# Antibody variants against the heat-induced stress protein YflT

The antibody Fv covers a surface of YflT made up of a short strand, neighboring loops and a helix bearing charged and aromatic side chains.

Target: MSEKLKAVVASTFIDKDTKEKHEVGSTYETESPDRISYLQEKGYLEESKHPPEDKGEEGNEENEFPKHSGGGYYELSNGEKVKGKEEAQKAQSDLDAGE

Starting antibody: VH: QVQLVQSGAEVKKPGSSVKVSCKASGYTFDYYSISWVRQAPGQGLEYLGIINPADGRTNYNEKFKGRVTITADKSTSTAYMELSSLRSEDTAVYYCARGPQLIVDPDSGFDVWGQGTMVTVSS VL: DVVMTQSPLSLPVTLGQPASISCRSSQSLVNSEGKNDLYWFQQRPGQSPRRLIYEASNRDSGVPDRFSGSGSGTDFTLKISRVEAEDVGVYYCMQSRKSPYTFGQGTKLEIK

Backbone model:
Amino acid sequence: MSEKLKAVVASTFIDKDTKEKHEVGSTYETESPDRISYLQEKGYLEESKHPPEDKGEEGNEENEFPKHSGGGYYELSNGEKVKGKEEAQKAQSDLDAGE
Amino acid sequence: QVQLVQSGAEVKKPGSSVKVSCKASGYTFDYYSISWVRQAPGQGLEYLGIINPADGRTNYNEKFKGRVTITADKSTSTAYMELSSLRSEDTAVYYCARGPQLIVDPDSGFDVWGQGTMVTVSS
Amino acid sequence: DVVMTQSPLSLPVTLGQPASISCRSSQSLVNSEGKNDLYWFQQRPGQSPRRLIYEASNRDSGVPDRFSGSGSGTDFTLKISRVEAEDVGVYYCMQSRKSPYTFGQGTKLEIK
Repeated sequence: MSEKLKAVVASTFIDKDTKEKHEVGSTYETESPDRISYLQEKGYLEESKHPPEDKGEEGNEENEFPKHSGGGYYELSNGEKVKGKEEAQKAQSDLDAGE
Repeated sequence: QVQLVQSGAEVKKPGSSVKVSCKASGYTFDYYSISWVRQAPGQGLEYLGIINPADGRTNYNEKFKGRVTITADKSTSTAYMELSSLRSEDTAVYYCARGPQLIVDPDSGFDVWGQGTMVTVSS
Repeated sequence: DVVMTQSPLSLPVTLGQPASISCRSSQSLVNSEGKNDLYWFQQRPGQSPRRLIYEASNRDSGVPDRFSGSGSGTDFTLKISRVEAEDVGVYYCMQSRKSPYTFGQGTKLEIK
């Protein structure tokens, strides 16, 4: 079911849906990737870190977000690159469409 | 009534700095960001930057290369924009506007503008 | 920077006739929630800008319903169904999809 997505608050905001205030430095959680990407685009949330969890290949190069998916695909949601081969991203590896 | 009132016109020499104030009333000041926009005579609008008064964080248009500093004082509900190393090309009307923030709501941005502050830089 | 291009830059109109202003962006303005980060402003002579439209098509309260916005992605239009004398001024589109926010060059509407 729904895993909560987490990101660090980069600038204080009030979530229009919950009315909850999120202060700089706190952790924001939501089940919506689109919401995370939107708030990152607008500067309220930090972009994902780029910490390639050392090791484990499959760990990071999941097909989930096409990033060098190990050698063919790339565009991880590491907030790094996003490519527009839409569906190709089996999703929206461009969650943070932050361009 | 929501209102942004700016400080009065200024005449400056090249190389100096100017600091324009923008006093907000009629709403909770740190629920909205404040943006600054300028307009040279007979020209269009140009964005300078934005501040979130709740935390003091700013984002600037890189075109100004650190010449712009935006601050906010929550105790007086006033935002400030300082432009340094002035040149004749900085002659413009400077506006503050209430921007989106805090409540991330599509209808909250740029809905209220100050009256503008004319800054004239003459050599 | 996202470039915003308005057309026409000068728009003389007969009172009571429609007017249409185009705004085109160099990149899509659709955000991650599927909305267009596009505003329209009116600046009457000697006045501060006034917001007319937000999210491309949502009219502010207090803005007459003869003003409407449409479009998505990179192409946007502001229409005035019947121009009145008080509509004289300069109209700007602005994108807030990417920093720095950028404006179109402005369209000066005049009564002929």

Every structure and binding outcome described here is computed rather than measured. Numbering is sequential along each chain. Antibody residues are labeled heavy-chain or light-chain, and unlabeled residues belong to the target.

## Heavy-chain L102I + light-chain S96V

Heavy-chain Leu102 lies against Thr12, Phe13 and Ile14, pairing backbones with the last, while the light-chain Ser96 backbone hydrogen-bonds to Lys42. The design is expected to bind about as well as the start. Both backbone bonds survive, which may offset the lost packing with Thr12 and Phe13.

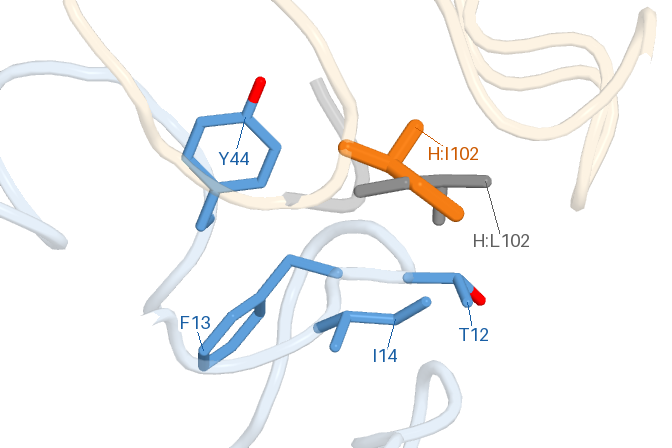
Heavy-chain L102I, with the old side chain gray, the new one orange, and target Thr12, Phe13 and Ile14 blue. In every panel, a dashed line is a polar contact in that particular model; a bond that most other predictions lack is treated as absent in the text.

## Heavy-chain P106T

Heavy-chain Pro106 makes no lasting target contact. With threonine, the antibody is expected to be a weaker binder. No reliable pose emerges, leaving the cause unclear.

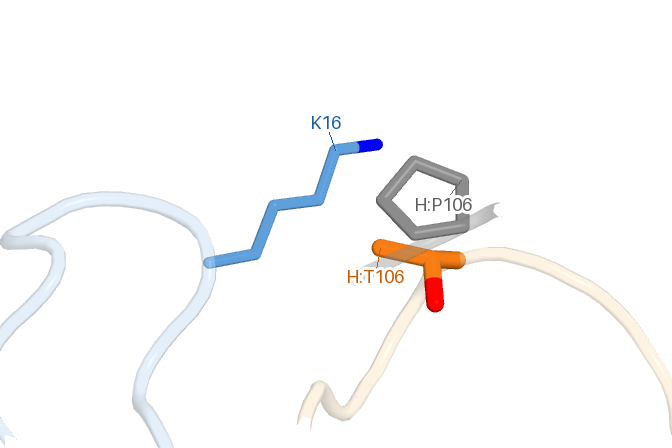
Heavy-chain P106T with target Lys16.

## Heavy-chain V104W + light-chain R97L

Heavy-chain Val104 sits among Phe13, Tyr38, Leu39 and Tyr44 and pairs backbones with Ile14; light-chain Arg97 forms a salt bridge with Glu41. Expected binding is about unchanged. Both polar links disappear, but tryptophan's contacts with Asp15, Lys16, Arg35 and Tyr38 may compensate.

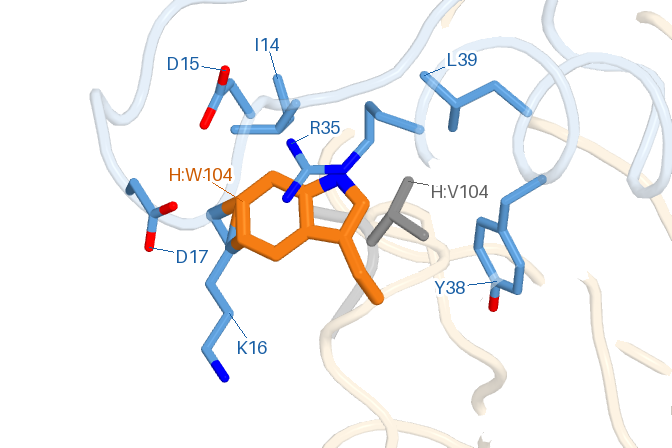
Heavy-chain V104W with target Lys16, Arg35 and Tyr38, the old binder overlaid on the new pose.

## Heavy-chain D55E + light-chain S96T

Heavy-chain Asp55 hydrogen-bonds to Ser11 and Thr12, and the light-chain Ser96 backbone to Lys42. A weaker binder is expected. The pose is uncertain; glutamate may be too long for the loop, though neither mutation is tested alone.

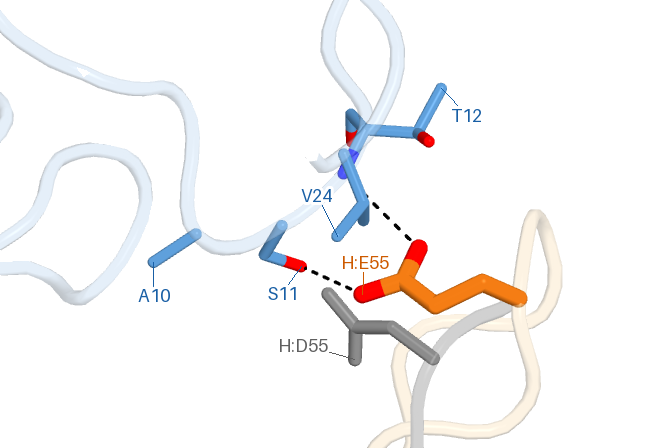
Heavy-chain D55E with target Ser11, Thr12 and Val24.

## Light-chain E33Y

Light-chain Glu33, in CDR-L1, pairs with Arg35 and touches Tyr38. This design is expected to be a stronger binder and becomes the best design so far. Tyrosine hydrogen-bonds to Arg35 and rests against Asp34, Arg35 and Tyr38, suggesting that covering the helix outweighs the salt bridge.

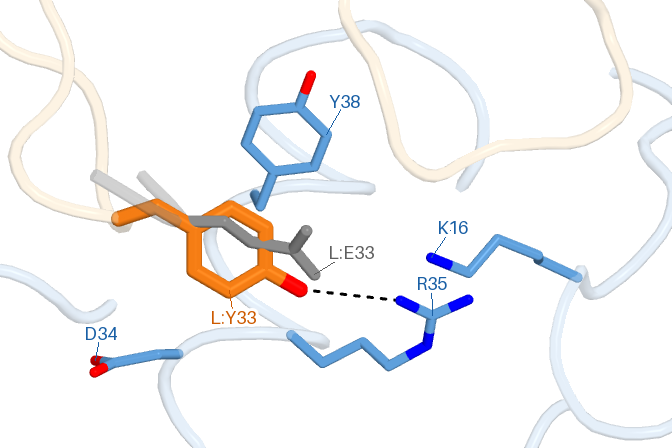
Light-chain E33Y with target Asp34, Arg35 and Tyr38.

## Heavy-chain P106T with light-chain Tyr33 present

Heavy-chain Pro106 now grazes Tyr38. Substituting threonine leaves expected binding similar, and proline stays. Threonine finds no stable contact, and heavy-chain Val104 loses a backbone hydrogen bond to Arg35.

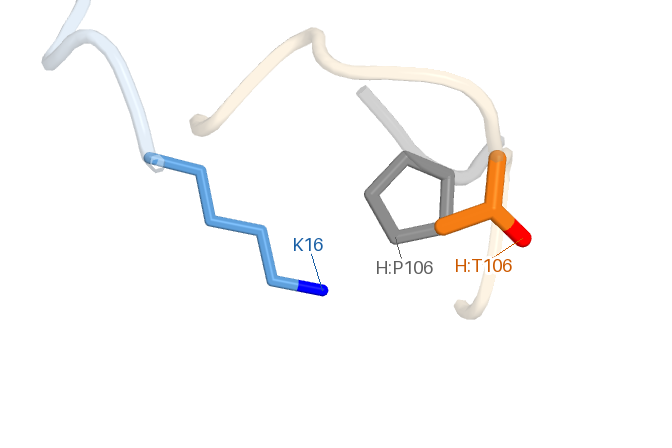
Heavy-chain P106T with target Lys16.

## Heavy-chain S33L + Q101S

Heavy-chain Ser33 has no consistent target contact, and heavy-chain Gln101 only brushes Tyr44. The double mutant is expected to be a much stronger binder, and both mutations are carried forward. Each new residue merely grazes Tyr44, so the contacts do not explain the gain.

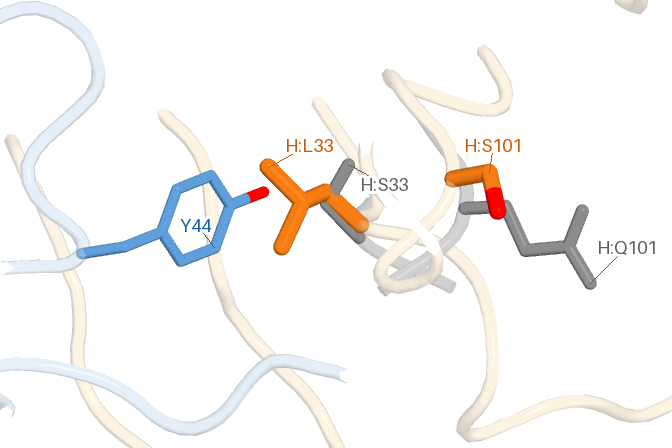
Heavy-chain S33L + Q101S with target Tyr44.

## Heavy-chain L102Y

Heavy-chain Leu102, in CDR-H3, pairs backbones with Ile14 and now touches Tyr44. Tyrosine here is expected to make a much weaker binder. It contacts Ile14 without the backbone bond, perhaps because the bulky ring disturbs strand pairing.

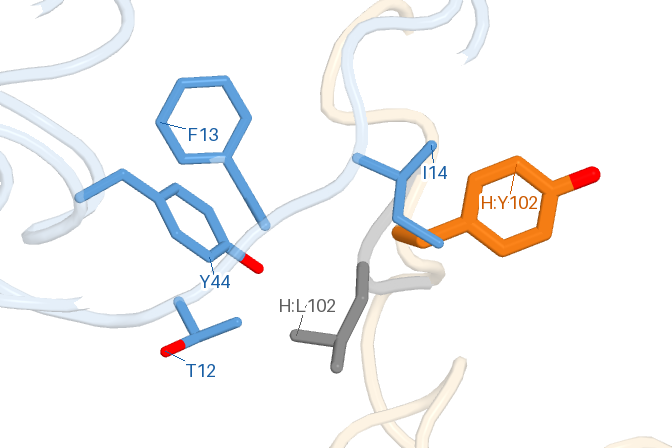
Heavy-chain L102Y with target Phe13, Ile14 and Tyr44.

## Heavy-chain L33E + I103K

Heavy-chain Leu33 skims Tyr44, while heavy-chain Ile103 contacts Ile14 and Lys16. A comparable binder is expected, and neither mutation is kept. Glutamate gains a hydrogen bond to Tyr44 while lysine loses the Lys16 contact, possibly an even trade.

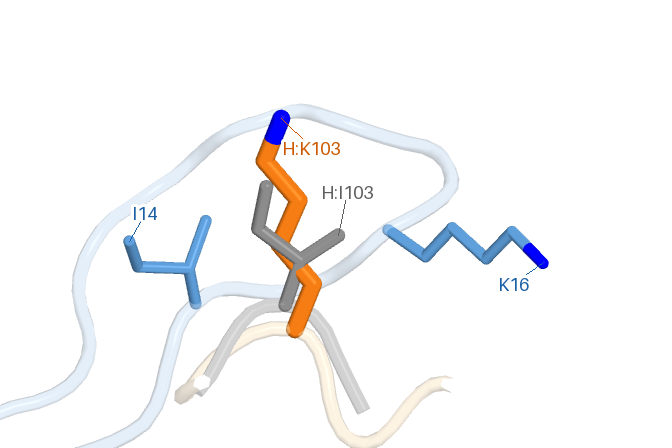
Heavy-chain I103K with target Ile14 and Lys16.

## Heavy-chain L102Q + light-chain Y33S

Heavy-chain Leu102 meets Ile14 and Tyr44, and light-chain Tyr33 covers Asp34, Arg35 and Tyr38. The result is expected to be a much weaker binder. It cannot be placed reliably; the polar replacements plausibly sacrifice packing on both strand and helix.

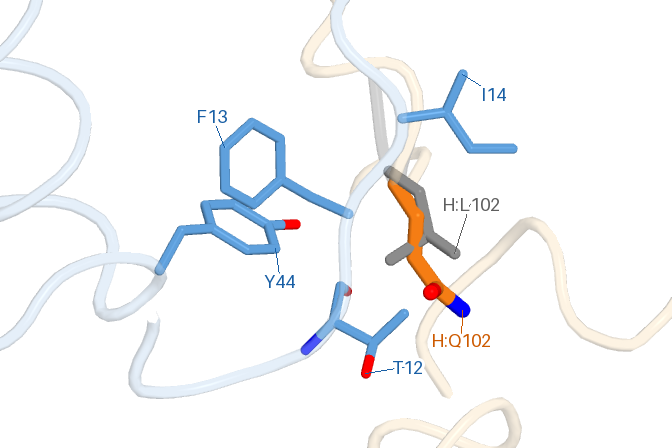
Heavy-chain L102Q with target Phe13, Ile14 and Tyr44.

## Light-chain N31D + Y33E

Light-chain Asn31 touches Tyr38, beside light-chain Tyr33 on Asp34, Arg35 and Tyr38. This pair is expected to give a much weaker binder. Aspartate forms a salt bridge with Lys42 and glutamate with Arg35, but these apparently cannot replace the lost helix packing.

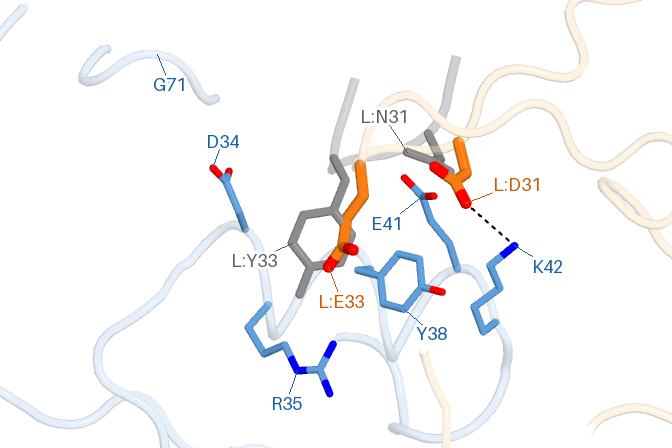
Light-chain N31D + Y33E with target Arg35, Tyr38 and Lys42.

## Light-chain V30E + S32H

Light-chain Val30 lacks a stable contact; light-chain Ser32 nestles against Ser37 and Tyr38 and hydrogen-bonds to Glu41. A much weaker binder is expected. Glutamate finds no partner, while histidine reaches Asp34 and light-chain Tyr33 loses it, which suggests crowding.

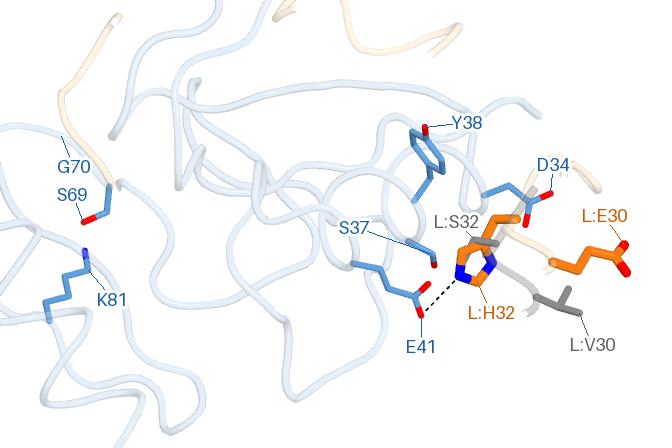
Light-chain V30E + S32H with target Asp34, Ser37, Tyr38 and Glu41.

## Heavy-chain I103L + P106T

Heavy-chain Ile103 lies against Ile14 and Lys16, whereas heavy-chain Pro106 has no persistent contact. The design is expected to be a stronger binder and becomes the best design so far. Leucine keeps both contacts, threonine reaches Lys16, and heavy-chain Asp105 settles against Tyr38. CDR-H3 may fit better overall, though neither mutation can take sole credit.

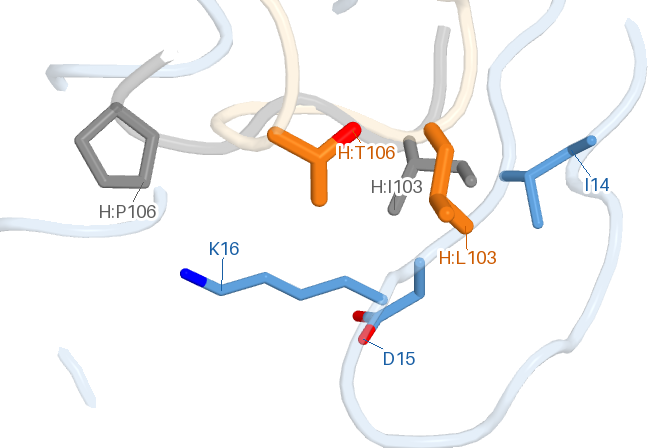
Heavy-chain I103L + P106T with target Ile14, Asp15 and Lys16.

## Heavy-chain S101E + light-chain N31E

Heavy-chain Ser101 brushes Tyr44, and light-chain Asn31 contacts Tyr38. With two glutamates, the antibody is expected to be a weaker binder. The light-chain glutamate approaches Glu41, probably causing repulsion, and heavy-chain Asp105 switches its salt bridge from Lys16 to Arg35.

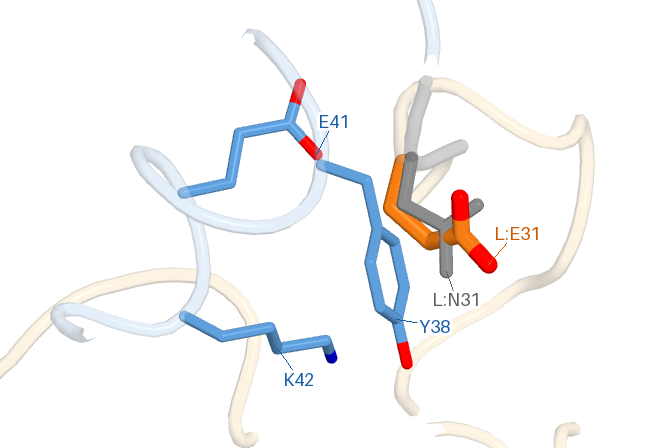
Light-chain N31E with target Tyr38, Glu41 and Lys42.

## Heavy-chain V104L + light-chain R97H

Heavy-chain Val104 contacts Phe13, Leu39 and Tyr44 and pairs backbones with Ile14; light-chain Arg97 bridges to Glu41. The variant is expected to be a weaker binder. Leucine loses Leu39 and the backbone bond, and histidine leaves Glu41; either loss could be responsible.

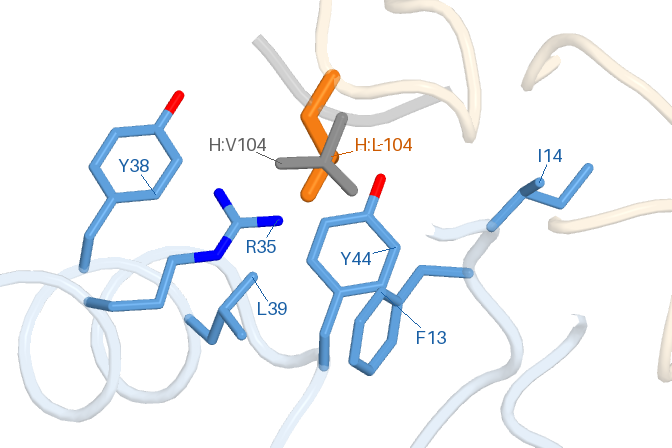
Heavy-chain V104L with target Phe13, Ile14, Leu39 and Tyr44.

## Heavy-chain D55H

Heavy-chain Asp55, in CDR-H2, hydrogen-bonds to Ser11 and Thr12 and touches Val24. Histidine is expected to yield a much weaker binder. No dependable pose results; the ring probably cannot reproduce the compact carboxylate's hydrogen bonds.

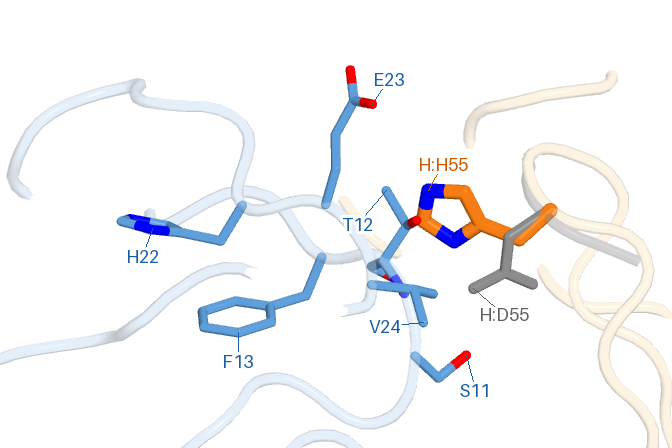
Heavy-chain D55H overlaid on the earlier design's pose, with target Ser11, Thr12 and Val24.

## Heavy-chain N52M

Heavy-chain Asn52 hydrogen-bonds to Ser11 and the Thr12 backbone. The methionine design is expected to be a much weaker binder. Its placement is uncertain, likely because a nonpolar side chain cannot supply those bonds.

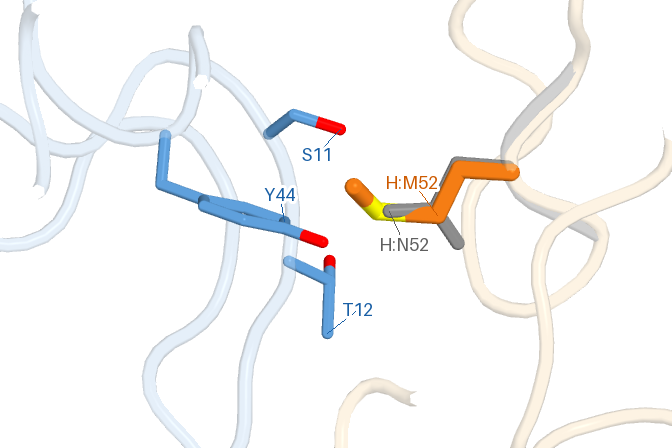
Heavy-chain N52M overlaid on the earlier design's pose, with target Ser11 and Thr12.

## Heavy-chain V104L + light-chain S32A

Heavy-chain Val104 meets Phe13, Leu39, Tyr44 and the Ile14 backbone, while light-chain Ser32 hydrogen-bonds to Glu41. A weaker binder is expected. Leucine again loses Leu39 and the Ile14 bond, and alanine bonds to Glu41 only through its backbone, so both may contribute.

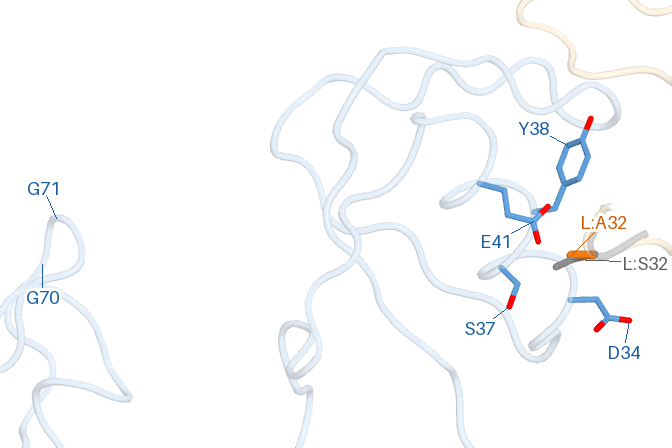
Light-chain S32A with target Ser37, Tyr38 and Glu41.

## Heavy-chain S33L + Q101S + I103L + P106T with light-chain E33Y

The best design overall combines these mutations. It has a confidently modeled interface and is expected to be a much stronger binder than the start.

Final antibody: VH: QVQLVQSGAEVKKPGSSVKVSCKASGYTFDYYLISWVRQAPGQGLEYLGIINPADGRTNYNEKFKGRVTITADKSTSTAYMELSSLRSEDTAVYYCARGPSLLVDTDSGFDVWGQGTMVTVSS VL: DVVMTQSPLSLPVTLGQPASISCRSSQSLVNSYGKNDLYWFQQRPGQSPRRLIYEASNRDSGVPDRFSGSGSGTDFTLKISRVEAEDVGVYYCMQSRKSPYTFGQGTKLEIK

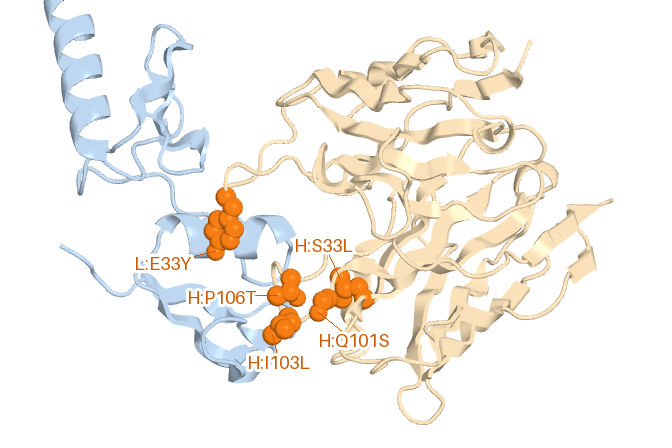
The final complex, with the target pale blue, the antibody pale orange and the mutated side chains as orange spheres.

At the Ser11 and Thr12 loop, the predictions favor short hydrogen-bonding side chains, heavy-chain Asn52 and Asp55. Along the strand they favor aliphatic ones: heavy-chain Leu102 and Val104 pair with the backbone of target Ile14, while heavy-chain Leu103 lies against it. Heavy-chain Asp105 and Thr106 add polar partners for target Lys16. Heavy-chain Leu33 and Ser101 are favored together, for unclear reasons.

On the helix, the predictions favor aromatic light-chain Tyr33 and small, polar light-chain Ser32. Light-chain Asp37 and Arg97 supply salt bridges to target Lys42 and Glu41, although one design loses the latter without a net predicted cost.

The predictions argue against longer or bulkier residues at heavy-chain 52 and 55 and against tyrosine at heavy-chain 102. On the evidence of paired mutations only, they also disfavor leucine at heavy-chain 104, acidic residues at light-chain 31 and replacing light-chain Ser32.